A tryptophan, set in a strand near a glutamate-rich stretch of helix, was the landmark of this binding site. The target was an eL8/eL30/eS12/Gadd45 domain-containing ribosomal protein from a Syntrophomonadaceae bacterium, and the binder was a nanobody. Every structure and binding verdict here came from computation rather than experiment.

Target sequence: MGNHTAEKWRALLGFGFRSGKVITGTEATRSLLKKGQARLVWLAENASPRTQREFTQVCEENGVDWIVFSKKEILGLCTGQSPRAVLAIIDHQLARAILRVIRPDMPGK

Starting nanobody: QVQLQESGGGLVQPGGSLRLSCAASGTAFSSSSAGWYRQAPGKERELVASINIDGKPTYAESVEGRFTISRDNVKNTLYLQMNSLKPEDTAMYYCRDSKTGSWGQGTQVTVSS

A model of the two together, with the target as the first chain:
Amino acid sequence: MGNHTAEKWRALLGFGFRSGKVITGTEATRSLLKKGQARLVWLAENASPRTQREFTQVCEENGVDWIVFSKKEILGLCTGQSPRAVLAIIDHQLARAILRVIRPDMPGK
Amino acid sequence: QVQLQESGGGLVQPGGSLRLSCAASGTAFSSSSAGWYRQAPGKERELVASINIDGKPTYAESVEGRFTISRDNVKNTLYLQMNSLKPEDTAMYYCRDSKTGSWGQGTQVTVSS
């Protein structure tokens, strides 16, 4: 409910992409998860059920946090790309910053 | 240390329902994702359902529409409502906390006529 009033996540995502801390795409994210390099996986709300099931399973198996937030079209716009169903955040501090902005009441551990 | 205790398994007929519970002590489920897994004899353990920190669920294709995962952060308990049970759902069911990687001891679900 607060995602439209808190445009900070869009800025964080765009900056993260330009600085190499956000990687987009299913193949790239899959590779990062295998290497233990993903800190947060971001799934679009309108990603296919198959895509959501695959990435949720891999994230759970590897202890990687995952969120479902916004639409692939918006995620694409934030990174200057076509629609993106899946993103990986590879920087721990950026992942925490995104989570705080999207869910400000979330426990900070 | 987190300790997980599953309950609610049992013997049911095909088409029946069961509700599994997983009580956690030592730490809360609220700061991590959590999931239910199952393992049938001679098979690998598989993820059945998961729920992220925002409460968004995801399900294995084989259980979609029949199972519902939920979490009560006040009671620190994870649930799996299992409806329209089939013989192929027979397995030992385990809960897991993703942050700690901890597993419960399991609860047996047997679906047989």

Numbering runs sequentially along each chain, without an antibody scheme. At the outset, the binder's Ser33, Ser50, Arg96 and Ser98 gathered around the target's Glu60, while its CDR2 loop met the target's Trp66, Val68 and Arg103. Each trial edited the best design so far, the incumbent, which gave way only to an improvement.

## Trial 1: Proline in CDR2

As a result of I53P, predicted affinity was gained. The binder's Ile53 had rested against the target's Met106, whereas proline lay against Arg103. Its ring restricts the backbone and may have steadied the loop. This variant became the incumbent.

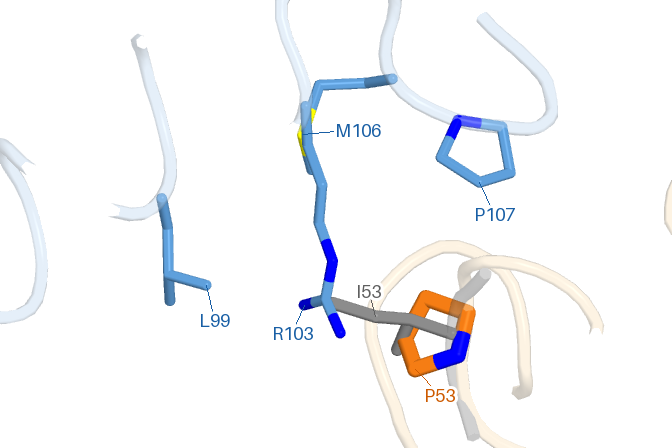
I53P near the target's Arg103 and Met106, with the old side chain gray, the new one orange and target residues blue. Only one of the repeated predictions is pictured each time, with dashes for its possible hydrogen bonds; a bond that most other predictions lack is treated as absent in the text.

## Trial 2: Histidine in CDR3

Introducing R96H sharply lowered predicted affinity. The binder's Arg96 had hydrogen-bonded to the backbone of the target's Glu60, and the variant had no reliable binding pose. Histidine, shorter and mostly uncharged, probably could not replace arginine beside this acidic helix.

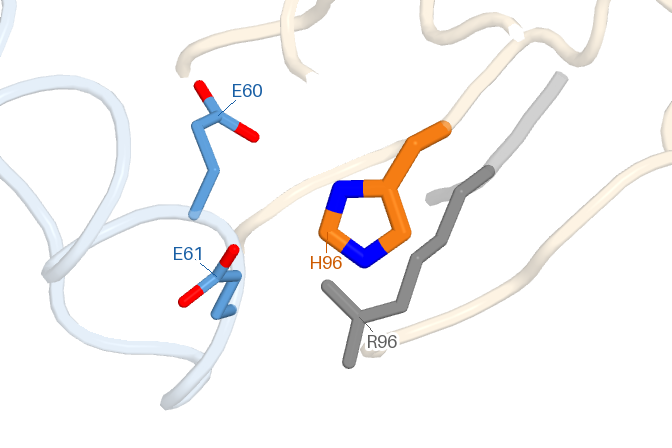
R96H beside the target's Glu60 and Glu61.

## Trial 3: Alanine at position 53

As a variant of the incumbent, P53A was predicted to bind more weakly. Alanine still touched the target's Arg103, so contacts did not explain the decline. Proline's rigidity may have mattered, and it was retained.

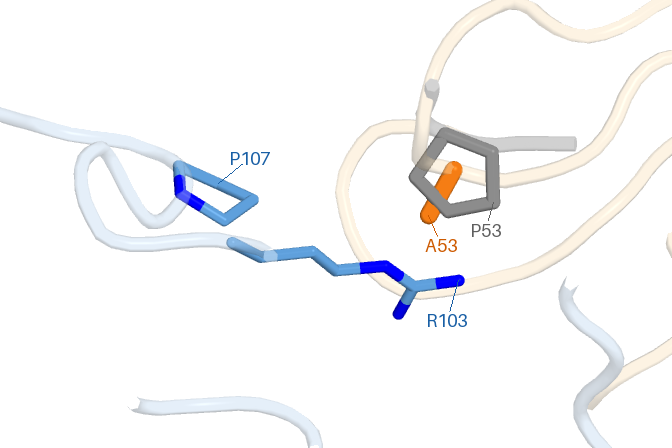
P53A near the target's Arg103 and Pro107.

## Trial 4: Lysine in CDR3

In the model, the G101K mutant looked like an improvement. The binder's Gly101 had made no lasting contact, while lysine brushed the target's Glu61, Asn62 and Gly63. Attraction to the acidic helix end was a plausible cause, although no salt bridge appeared. Lys101 was carried forward.

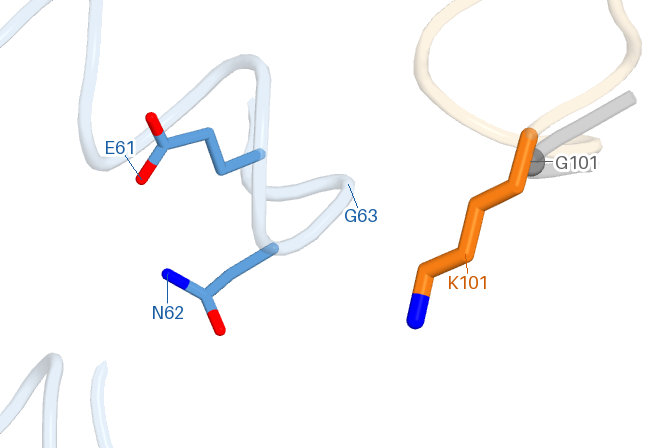
G101K beside the target's Glu61, Asn62 and Gly63.

## Trial 5: Threonine to valine

With T58V, predicted affinity was neither gained nor lost. This CDR2 edit surrendered a hydrogen bond to the target's Thr56 but packed more broadly, against Gln52, Arg53, Thr56 and Trp66. The binder's Lys101 also settled against the target's Asn62. The changes apparently balanced, and the incumbent stayed.

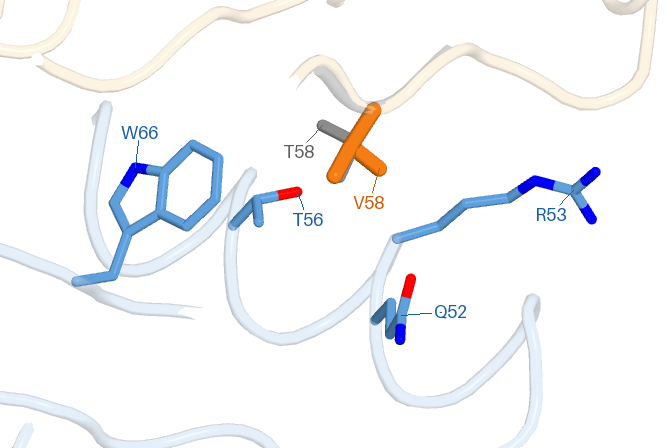
T58V among the target's Gln52, Arg53, Thr56 and Trp66.

## Trial 6: Edits across CDR1 and CDR2

Introducing S30N, S50A, N52L and T58I greatly reduced predicted affinity, and no dependable pose emerged. The binder's Ser30 had grazed the target's Met106, and Ser50 had rested on Glu60. Asn52 had hydrogen-bonded to the target's Trp66 backbone, and Thr58 to its Thr56. Leucine and isoleucine side chains cannot supply those bonds, a plausible cost, though no edit was tested alone.

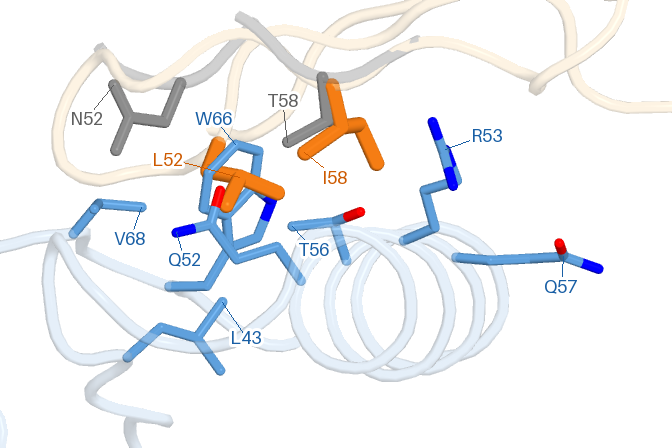
T58I and N52L, laid onto the earlier pose, near the target's Thr56 and Trp66.

## Trial 7: Leucine, tyrosine and alanine

The variant carrying S31L, K56Y and S98A was a stronger predicted binder and became the incumbent. Leu31 in CDR1 turned glancing contacts into packing on the target's Met106 and Pro107. Where Lys56 had met only the target's Val68, tyrosine added Trp66 and Gln52, hydrogen-bonding to the latter. Ala98 in CDR3 lost a bond to the target's Glu60 backbone but stayed against that residue. Added nonpolar contact probably helped, though the credit could not be divided.

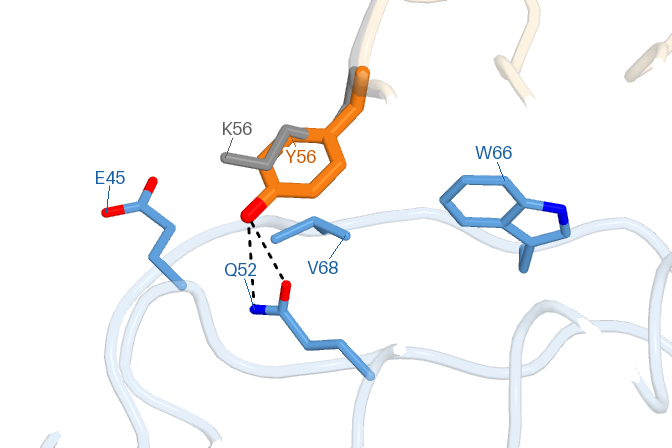
K56Y among the target's Glu45, Gln52, Trp66 and Val68.

## Trial 8: Tryptophan in CDR1

The S33W mutant looked like a large step backward in the prediction. The binder's Ser33 had hydrogen-bonded to both Glu60 and Trp66 of the target. Tryptophan yielded no credible pose, probably because its bulk could not fit where a small hydroxyl had bridged helix and strand.

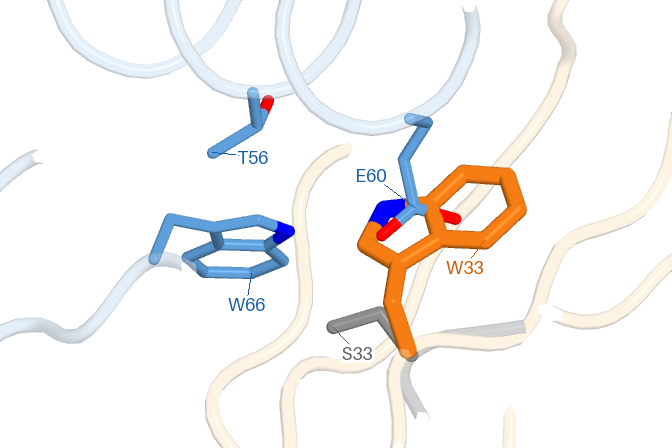
S33W, laid onto the earlier pose, beside the target's Glu60 and Trp66.

## Trial 9: Serines in each loop

As a result of L31S, P53S and A98S, predicted affinity was lost. The binder's Ser31 gave up packing on the target's Met106 and Pro107, and Ser53 only skimmed Arg103. Ser98 regained its bond to the target's Glu60 backbone, while Arg96 lost one to the Glu61 backbone. The restored bond apparently did not offset these losses.

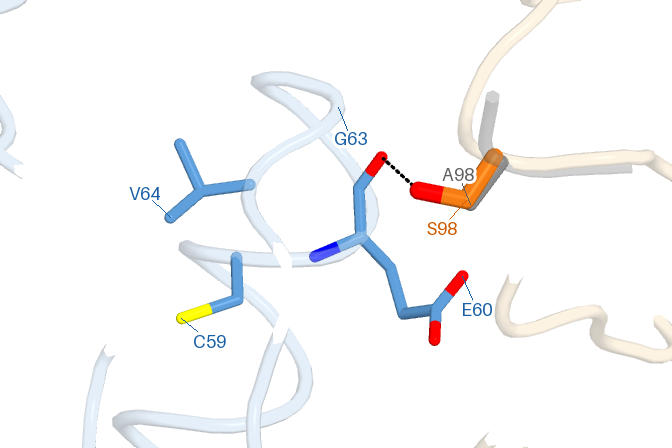
A98S near the target's Glu60 and Gly63.

## Trial 10: Resizing CDR2 side chains

Introducing S50T, N52G and Y56W lowered predicted affinity steeply, and the pose shifted. The binder's Thr50 added contact with the target's Trp66, but Gly52 lost asparagine's bond to that backbone. Trp56 kept the bond to the target's Gln52 while trading Trp66 for Glu45. The binder's Asp54 also lost its salt bridge to the target's Arg103. Removing Asn52 may have loosened the loop, but its share of the blame was unknown.

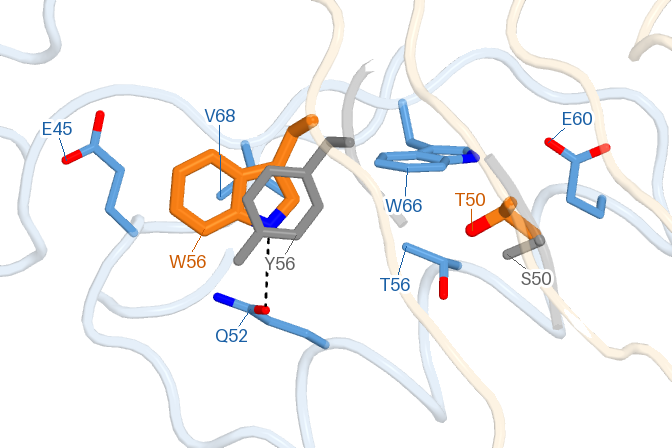
Y56W and S50T near the target's Glu45, Gln52, Glu60 and Trp66.

## Trial 11: Isoleucine at position 56

Relative to the incumbent, Y56I was a weaker predicted binder. Isoleucine still lay against the target's Trp66 and Val68 but lost Gln52 altogether, and the binder's Leu31 and Ser33 lost some packing. Hydrophobicity alone seemed insufficient here without tyrosine's reach and hydroxyl.

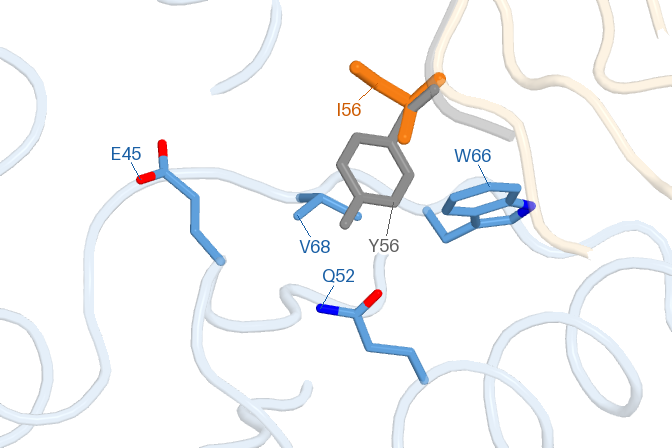
Y56I near the target's Gln52, Trp66 and Val68.

## Trial 12: Changes in all the CDRs

The S33Q, I51S, Y59F and A98D mutant looked like a major setback in the model, with no trustworthy pose. The binder's Ile51 and Tyr59 had only brushed the target. Likelier culprits were Gln33, which lengthened the bridging serine, and Asp98, which put negative charge beside the target's Glu60. Neither was isolated.

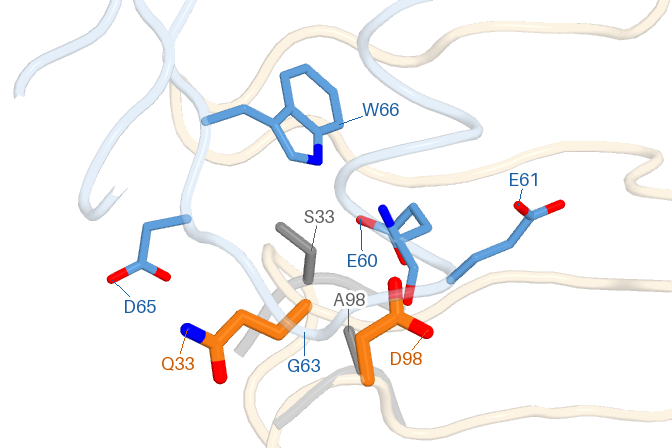
S33Q and A98D, laid onto the earlier pose, around the target's Glu60 and Trp66.

## Trial 13: Tryptophan at position 54

Predicted affinity fell as a result of D54W. Tryptophan found the target's Ile67 and Leu99 but forfeited aspartate's salt bridge to Arg103, and the binder's Leu31 and Pro53 lost contacts too. Charge pairing seemed worth more here than a new hydrophobic patch.

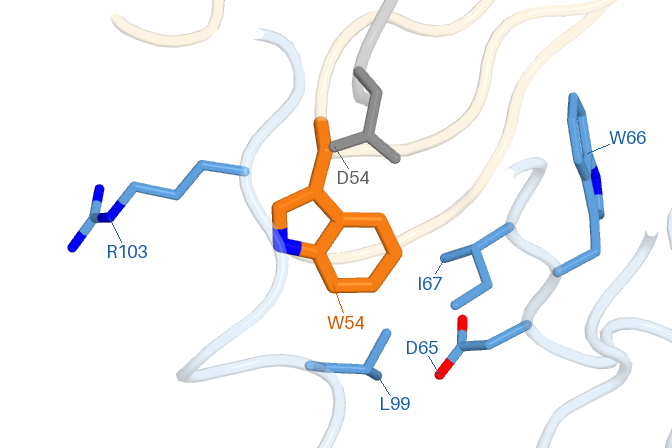
D54W near the target's Ile67, Leu99 and Arg103.

## Trial 14: Conservative swaps and a glycine

Introducing F29L, S32G, D54E and T58V raised predicted affinity, and all were carried forward. In CDR1, position 29 stayed clear of the target, Gly32 grazed the target's Asp65, and Leu31 slipped off Met106. Glu54 preserved the salt bridge to the target's Arg103, while Val58 again traded a hydrogen bond for wider packing. Since T58V alone had been neutral in an earlier design, the source of the gain remained unclear.

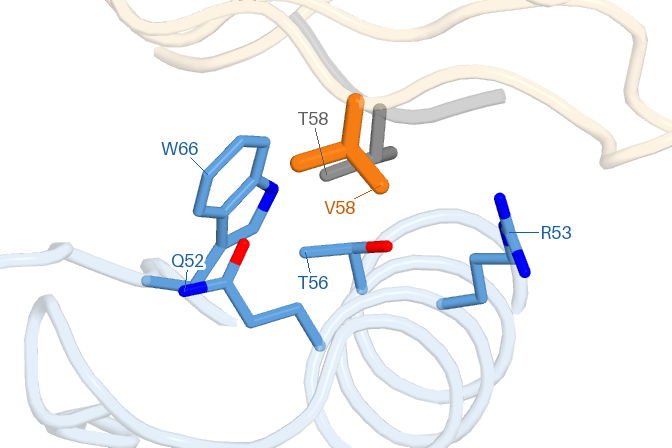
T58V against the target's Gln52, Arg53, Thr56 and Trp66.

## Trial 15: Arginine in CDR1

The G35R variant was predicted to bind far more weakly than the incumbent. Arginine replaced a faint contact with a salt bridge to the target's Glu60. However, the binder's Ser50 lost its packing on that glutamate, Arg96 its bond to the Glu60 backbone, and Ser33 its bond to Trp66. The long side chain probably crowded an already occupied site.

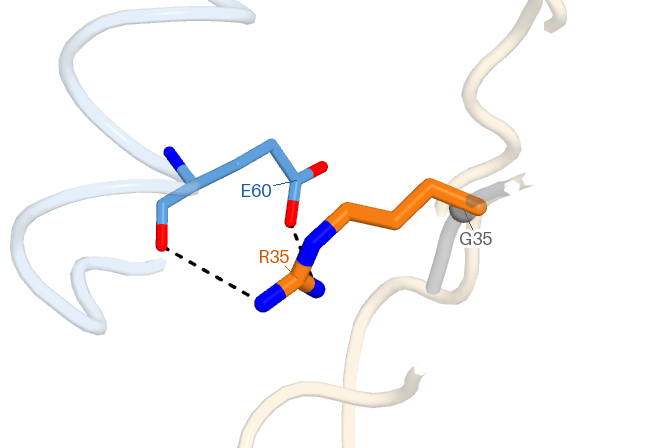
G35R beside the target's Glu60.

## Trial 16: Phenylalanine, leucine and serine

Computationally, the L31F, Y56L and K99S mutant looked like a severe step backward, and no convincing pose was found. The binder's Leu31 had only skirted the target's Asp65, but Tyr56 had hydrogen-bonded to Gln52, and Lys99 in CDR3 had formed a salt bridge with Asp65. Losing both polar links may have been responsible, though the added bulk of Phe31 could not be excluded.

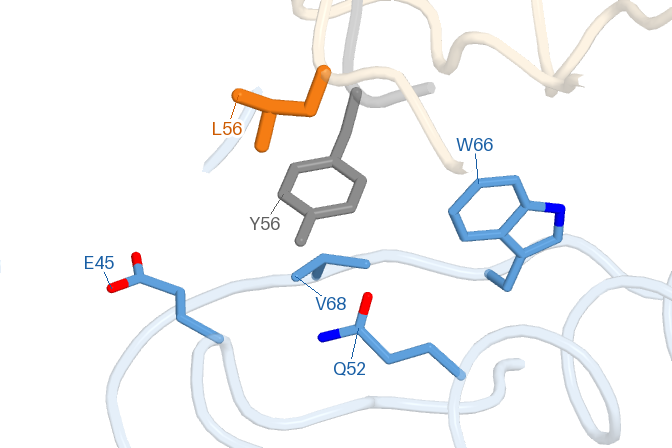
Y56L, laid onto the earlier pose, near the target's Gln52, Trp66 and Val68.

## What the target wanted

The best design came from trial 14 and carried F29L, S31L, S32G, I53P, D54E, K56Y, T58V, S98A and G101K. Its predicted binding was far better than that of the starting nanobody, and its interface was modelled with confidence.

Final nanobody: QVQLQESGGGLVQPGGSLRLSCAASGTALSLGSAGWYRQAPGKERELVASINPEGYPVYAESVEGRFTISRDNVKNTLYLQMNSLKPEDTAMYYCRDAKTKSWGQGTQVTVSS

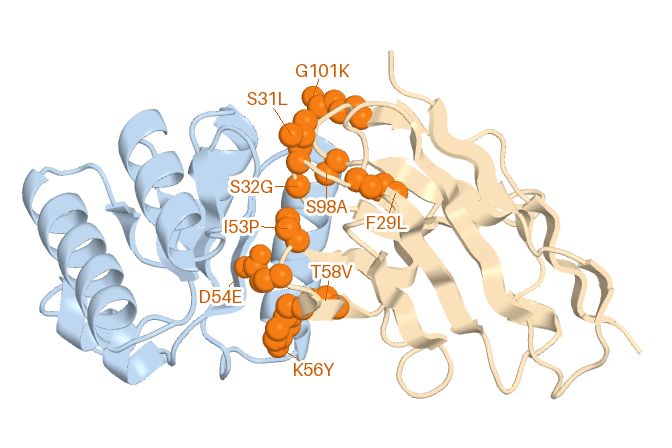
The final complex, with the target pale blue, the binder pale orange and side chains that differ from the start as orange spheres.

The predictions favored small binder residues around the target's Glu60 and Trp66: a hydrogen-bonding serine at 33, glycine at 35, and serine and alanine at 50 and 98. The binder's Asn52 held the target's Trp66 backbone, although it was never edited alone. Elsewhere in CDR2, the models preferred proline at 53, an acid at 54 to pair with the target's Arg103, and tyrosine at 56 to span its Gln52 and Val68. Position 58 accepted threonine or valine.

Positive charge in CDR3 suited the target's acidic edge, with Arg96 bonding to the Glu60 and Glu61 backbone, Lys99 pairing with Asp65, and Lys101 resting on Asn62. The predictions argued against bulk at binder positions 33 and 35, shortening Arg96, and exchanging the polar links at 54 and 56 for purely hydrophobic contact. Even a new salt bridge was a poor bargain when it displaced its neighbours' interactions.